User: The target is a NUDIX domain-containing protein from a Candidatus Aenigmatarchaeota archaeon, possibly just one domain of it: MQKIFVAFHSIIEKDGKILVLKRSSKDPFSADCWDLPGGVMNFGEEVVAALKREVKEECGLEIETLSPMDVSTRIDNEEQYVAVTFICEYKSGTVKLSKDHSEFKWVDAKKVPDLEDLNWVLEKAIYPYIEFTSI

The starting design is a 79-residue minibinder: GSSEFAERFREAIEEIKETGDPELWKEFVEDFAKTGSREDAKAVNEVLEESLNDPRDIVLFGRDLVQEVARAVLRIRRN

Computed backbone of the complex, before any changes:
Amino acid sequence: MQKIFVAFHSIIEKDGKILVLKRSSKDPFSADCWDLPGGVMNFGEEVVAALKREVKEECGLEIETLSPMDVSTRIDNEEQYVAVTFICEYKSGTVKLSKDHSEFKWVDAKKVPDLEDLNWVLEKAIYPYIEFTSI
Amino acid sequence: GSSEFAERFREAIEEIKETGDPELWKEFVEDFAKTGSREDAKAVNEVLEESLNDPRDIVLFGRDLVQEVARAVLRIRRN
Repeated sequence: MQKIFVAFHSIIEKDGKILVLKRSSKDPFSADCWDLPGGVMNFGEEVVAALKREVKEECGLEIETLSPMDVSTRIDNEEQYVAVTFICEYKSGTVKLSKDHSEFKWVDAKKVPDLEDLNWVLEKAIYPYIEFTSI
Repeated sequence: GSSEFAERFREAIEEIKETGDPELWKEFVEDFAKTGSREDAKAVNEVLEESLNDPRDIVLFGRDLVQEVARAVLRIRRN
């Protein structure tokens, strides 16, 4: 049976840099990969509310969305994963990671491709993001 | 606030859902990018965000609609 999974992720901008999180070494699929904050919405939850909740849970930050900027799809066998990435502004808080992530960095977006082992969502979204924020 | 660009975008979305024709949003984006105000950009973005609450609409819109509207919104809001 074919299934579609939708996830929402955030490129959080602060002082000319963006936030990336390193997935836990215990993650069964993408251990130690760099990723964007995000996740799936709860049933009945609106997407912007879900994204704000996930960011708060994963890294302790308050954000505001500026714009969704990417939709990327990955199809594996009978499953389609659709990832929507938003550009967001940092509002407040100090990064405090959940157990799902082991590290974080505020990095220049142009240097993100130089990081080892990007999760597929971050890999897909970073290039259009760099283009959008260039002249 | 009330924005004619936001109303036009809402109408274009409904027609895309009815017809599957991607041409309708391209005309909107062209006009919006040329003459939209910062207030229009905030309103258009709110419509886009609202429409993403339905997974079927996310799949229907695809990458191109989202990116072209976002490009216009960001250029207007950051100018």

Where do they meet?

Advisor: The binder's third, fourth and fifth helices cover the target's strand from T65 to V71, neighboring hydrophobic residues such as V6, V84 and F86, and a helix bearing F132. All structures and outcomes here are computed, and none comes from an experiment.

User: What does R to M at position 63 of the binder do?

Advisor: The modelled interface deteriorates sharply. R63, in the fifth helix, forms a salt bridge with the target's D70, whereas methionine only grazes D70 and V71. Losing the charge pairing probably explains the drop, so the starting design stays.

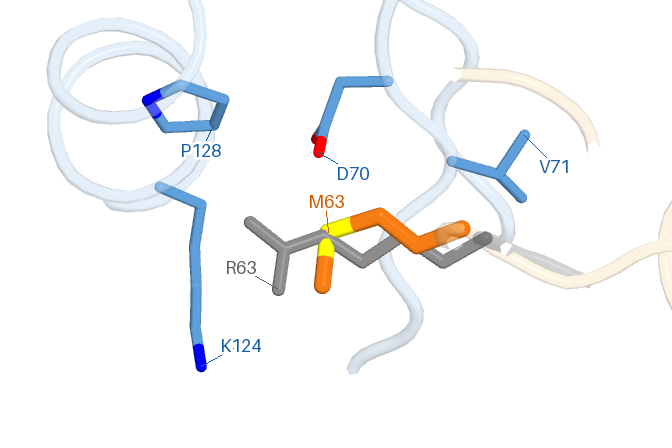
R to M at position 63 near the target's D70 and V71, with the old side chain gray, the new one orange and target residues blue. Each close-up shows one of several predicted models, with close polar atoms joined by dashes; the discussion ignores those that don't recur across predictions.

User: What about R to M at position 71 with R to F at position 77?

Advisor: This mutant is less likely to bind than the start, by the model. M71 still lies against the target's F132 but loses the salt bridge to E131. F77 gives up a hydrogen bond to the target's L66 backbone and hardly reaches that residue. Either loss could be responsible.

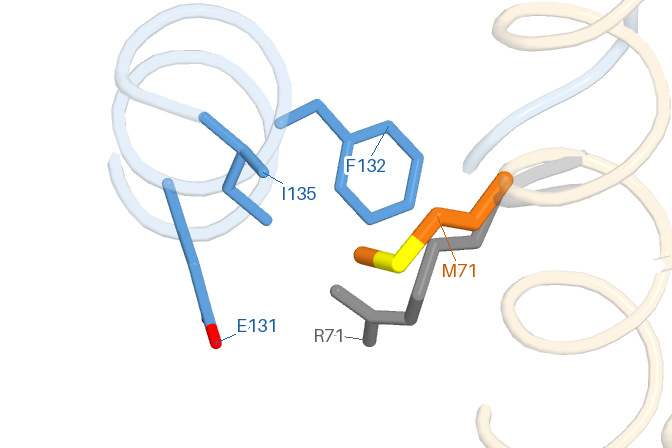
R to M at position 71, beside the target's E131 and F132.

User: And Q to F at position 67?

Advisor: That is expected to hurt badly. Both side chains meet the target's F132, but only glutamine hydrogen-bonds to D70, which suggests that the polar tip matters.

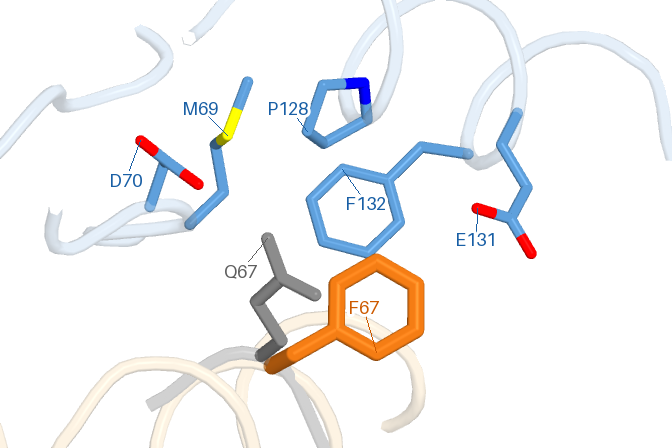
Q to F at position 67, with the target's D70 and F132.

User: How does A to Y at position 70 fare?

Advisor: It is predicted to be very harmful. Alanine rests on the target's M69, and tyrosine also reaches S67, I87 and F132. However, the binder's fourth helix loses hold of the target's V6, F8 and V84, so the ring may be levering the binder out of place.

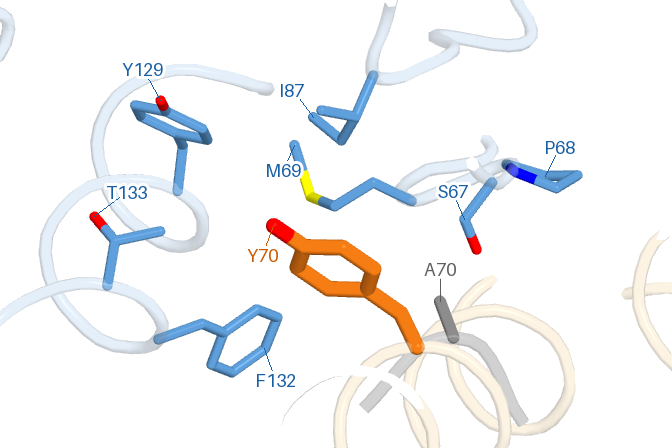
A to Y at position 70, among the target's S67, M69, I87 and F132.

User: What happens with E to Q at position 49?

Advisor: The change is predicted to be harmless, without a gain, and is not kept. Like glutamate, glutamine lies across the target's V48 and F86 and hydrogen-bonds to T65. This third-helix position apparently needs no charge.

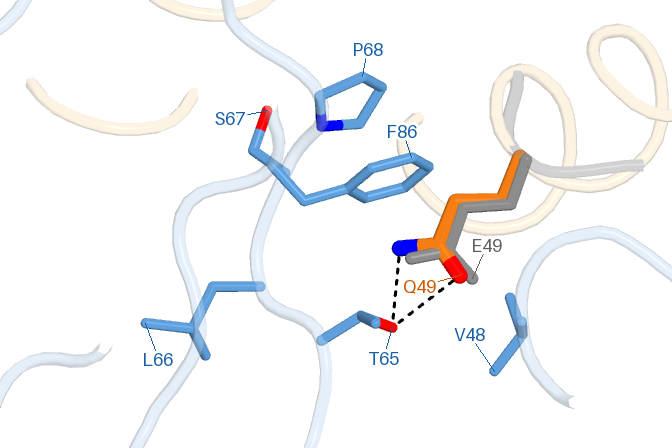
E to Q at position 49, near the target's V48, T65 and F86.

User: Take L to F at position 52 plus R to H at position 63.

Advisor: Together they are expected to hurt. L52 touches the target's P68, and phenylalanine adds F8, V47, V84 and F86, but H63 loses the D70 salt bridge. The earlier methionine result casts suspicion on position 63, leaving the value of F52 unknown.

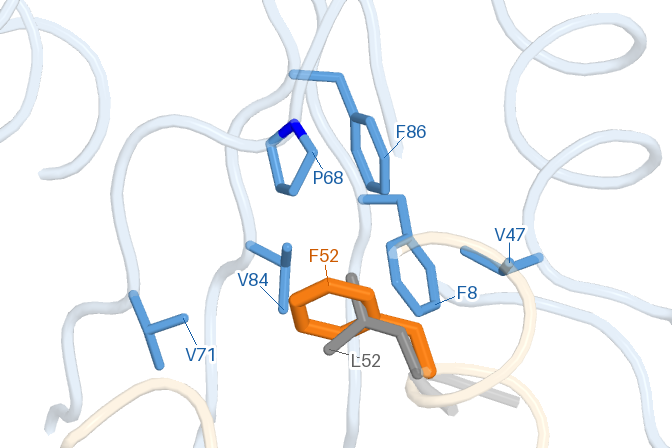
L to F at position 52, with the target's F8, V47, P68, V84 and F86.

User: What of V to N at position 66?

Advisor: By the model, this mutant is far less likely to bind. Valine nestles against the target's P68, M69 and V71, while asparagine finds no lasting contact and the fourth helix loses its own. A polar amide seems a poor match for this hydrophobic patch.

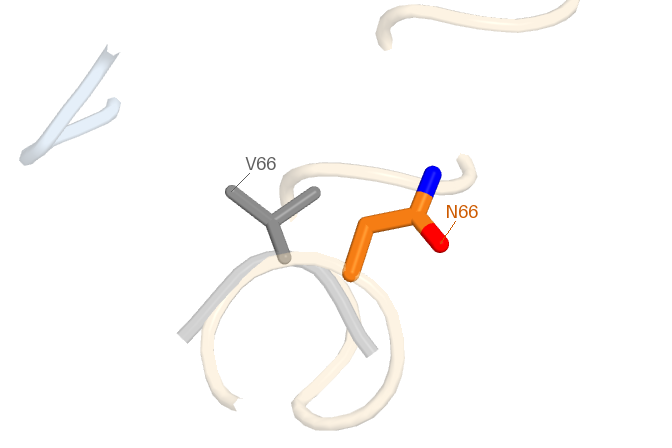
V to N at position 66, with the old binder laid onto the new pose and no target residue close enough to draw.

User: And V to I at position 66?

Advisor: The modelled interface improves, making this the best design so far. Of valine's partners, isoleucine keeps only P68, but the binder's Q67 gains a hydrogen bond to the target's M69 backbone and its R77 settles against L66. The larger hydrophobic side chain may seat the helix better.

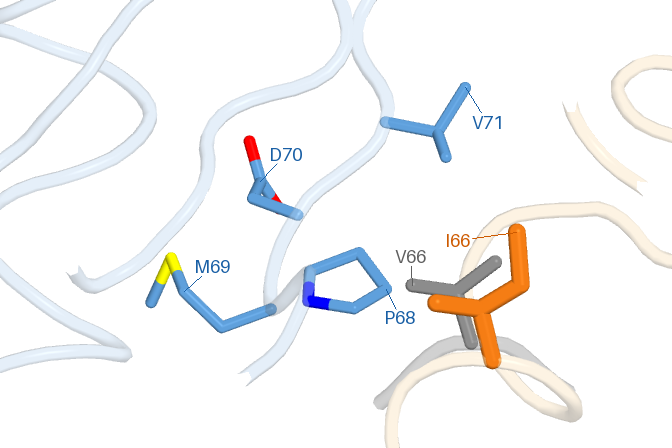
V to I at position 66, near the target's P68, M69 and V71.

User: On that background, what about K to V at position 42 and Q to R at position 67?

Advisor: The pair is predicted to be very harmful. Position 42 has no stable target contact either way. R67 forms a salt bridge with the target's D70 but loses glutamine's hydrogen bond to the M69 backbone and its contact with F132. That trade is a plausible cause, though the changes are not separated.

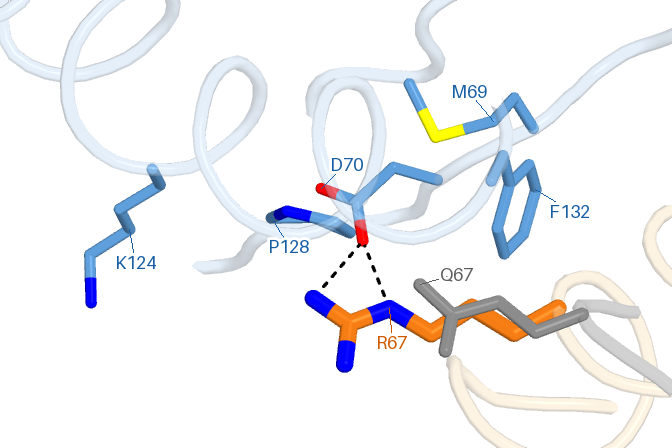
Q to R at position 67, with the target's M69, D70, P128 and F132.

User: How about N to Y at position 53?

Advisor: This is expected to hurt. N53 touches the target's E46 and hydrogen-bonds to the V47 backbone, whereas tyrosine merely brushes V6, M41 and V47. The small amide probably suits that backbone better.

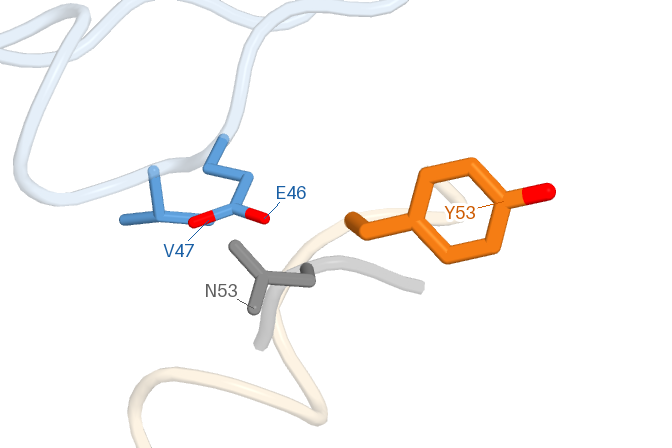
N to Y at position 53, beside the target's E46 and V47.

User: What does N to F at position 45 do?

Advisor: The prediction holds level, so asparagine stays. Phenylalanine trades a hydrogen bond to the target's L66 backbone for broad contact with V48, T65 through P68, and F86. The binder's E49 meanwhile loses T65 and F86, so gains and losses may cancel.

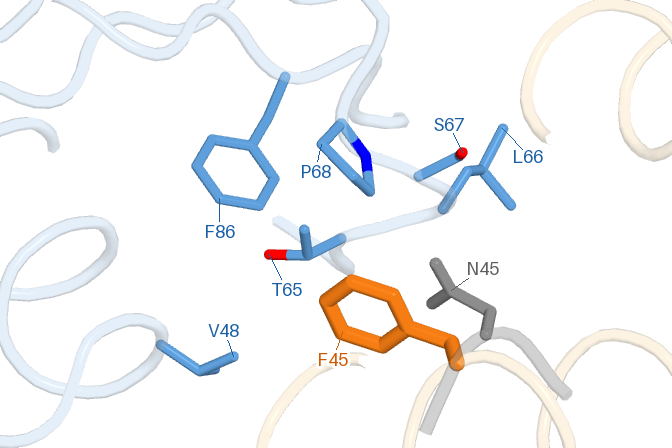
N to F at position 45, with the target's V48, T65 through P68, and F86.

User: And P to I at position 55?

Advisor: This mutant is more likely to bind, by the model, and becomes the best design so far. Both residues touch the target's V6 from the fourth helix. Elsewhere, the binder's N45 gains a hydrogen bond to T65 and its L52 reaches F86, while its I58 loses F8 and V71. Replacing rigid proline may let the helices settle differently.

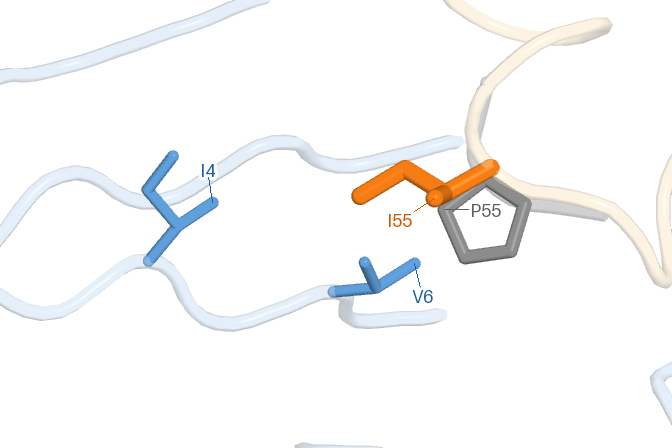
P to I at position 55, near the target's I4 and V6.

User: From there, what about L to M at position 74?

Advisor: It is predicted to be neutral and is not carried forward. Methionine keeps leucine's contacts with the target's I87 and F132 but drops T133. Either hydrophobic side chain seems adequate.

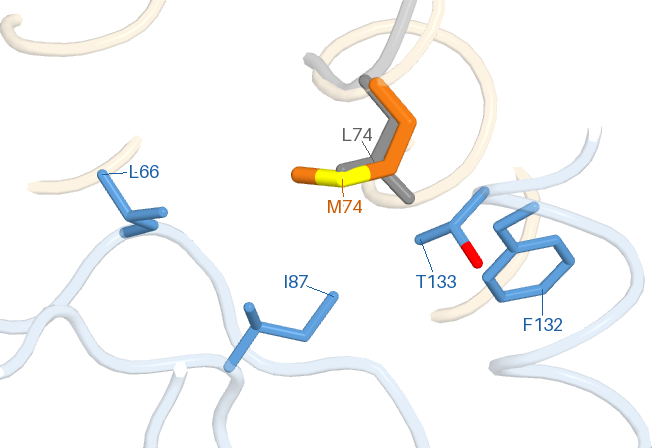
L to M at position 74, among the target's I87, F132 and T133.

User: How does R to L at position 77 turn out?

Advisor: The modelled interface deteriorates. Leucine still meets the target's L66 but cannot form arginine's salt bridge with E13. The binder's R78 picks up E13, apparently without making good the loss, and its N45 loses contacts too.

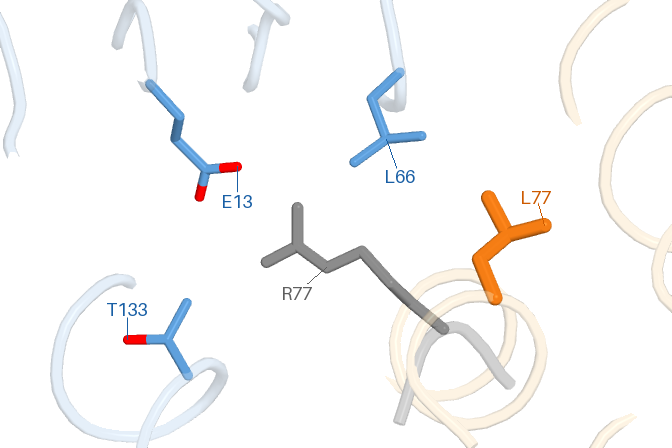
R to L at position 77, with the target's E13 and L66.

User: What about G to Y at position 62?

Advisor: That is expected to hurt severely. G62 sits in a loop and skims the target's V71. With tyrosine, the model cannot place the binder reliably, so contacts offer no explanation. The loop may need glycine's small size or flexibility.

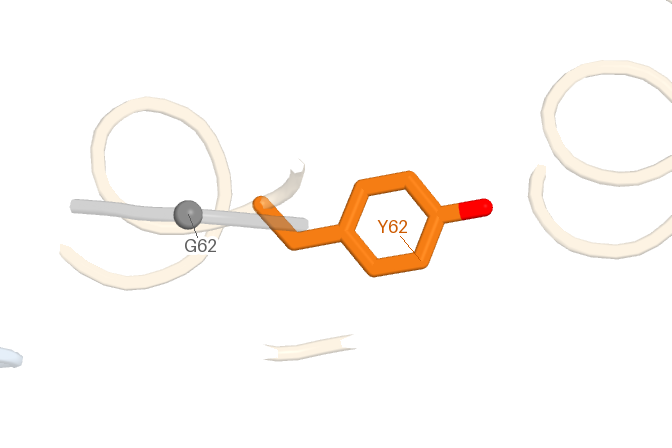
G to Y at position 62, with no target residue near enough to draw.

User: And I to M at position 58?

Advisor: The modelled interface deteriorates greatly. Isoleucine rests on the target's V84, but methionine meets V6 instead. The binder's I55 loses V6 and its L52 loses F86, suggesting that the branched shape helps its neighbors fit.

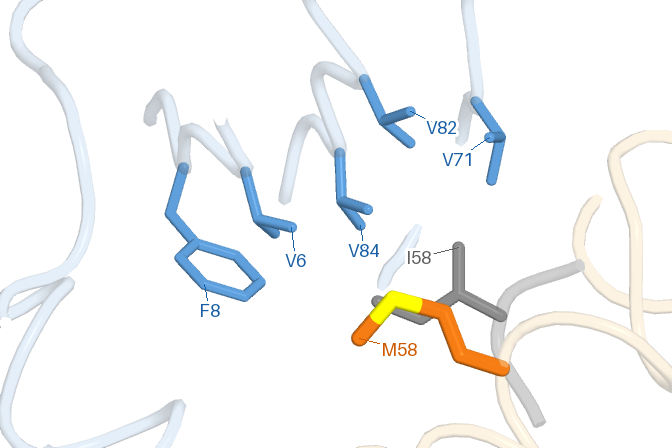
I to M at position 58, near the target's V6 and V84.

User: What happens with Q to L at position 67?

Advisor: It is predicted to be harmful. Leucine touches the target's P128 and F132 but forfeits the hydrogen bonds to D70 and the M69 backbone. Together with the phenylalanine and arginine mutants, this suggests that glutamine's value lies in combining hydrogen bonding with F132 contact.

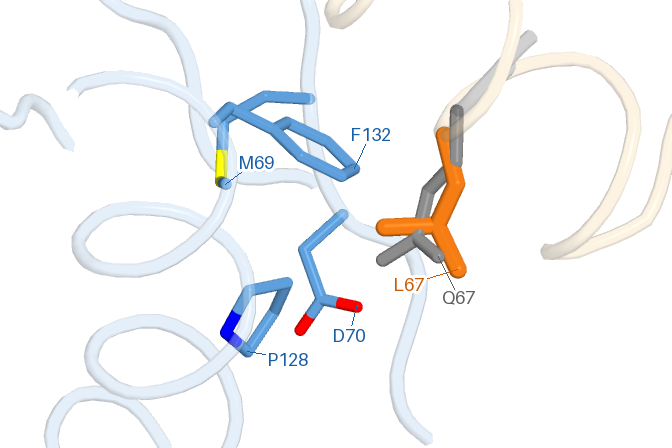
Q to L at position 67, with the target's M69, D70, P128 and F132.

User: What about F to A at position 9 with A to G at position 70?

Advisor: The pair is predicted to be helpful, and both changes are kept. Position 9, in the first helix, has no lasting target contact before or after. A70 lies against the target's M69 and F132, while glycine only skims S67, P68, M69 and I87. The binder's R63 gains a hydrogen bond to the target's K124 backbone, though its Q67 loses the one to M69. Glycine may allow a closer approach, but neither change can be credited alone.

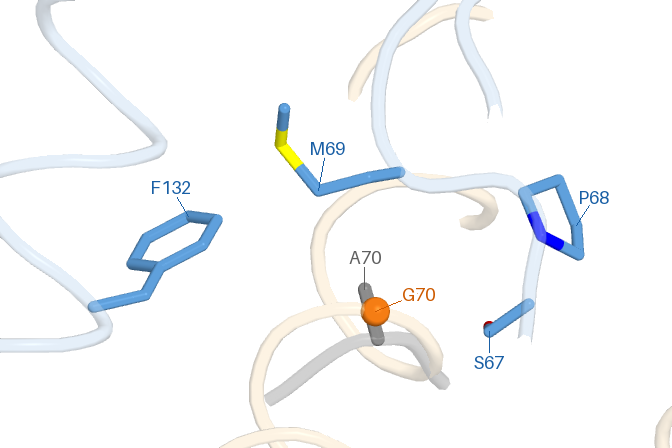
A to G at position 70, near the target's S67, P68, M69 and F132.

User: Which design is best overall?

Advisor: The one with A9, I55, I66 and G70. By the model, it is far more likely to bind than the start, and its interface is predicted with confidence: GSSEFAERAREAIEEIKETGDPELWKEFVEDFAKTGSREDAKAVNEVLEESLNDIRDIVLFGRDLIQEVGRAVLRIRRN

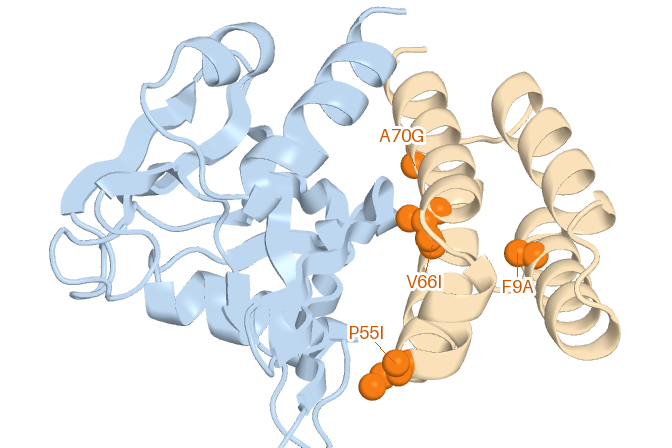
The final complex, with the target pale blue, the binder pale orange and side chains that differ from the start as orange spheres.

User: So what does this target want from a binder?

Advisor: The predictions favor branched hydrophobic residues at the binder's positions 55, 58 and 66, facing the target's V6, V84 and P68 through V71. The binder's L48 and L52 also cover P68, and leucine or methionine at 74 meets I87 and F132.

Around these, they favor specific polar partners: the binder's R63 and Q67 for the target's D70, R77 for E13, and N53 for the V47 backbone. Position 49 accepts glutamate or glutamine, and 45 asparagine or phenylalanine.

They disfavor removing those polar partners, asparagine at 66, methionine at 58, and bulky rings at 62 or 70, where small residues fare better. Touching more of the target does not by itself improve predicted binding.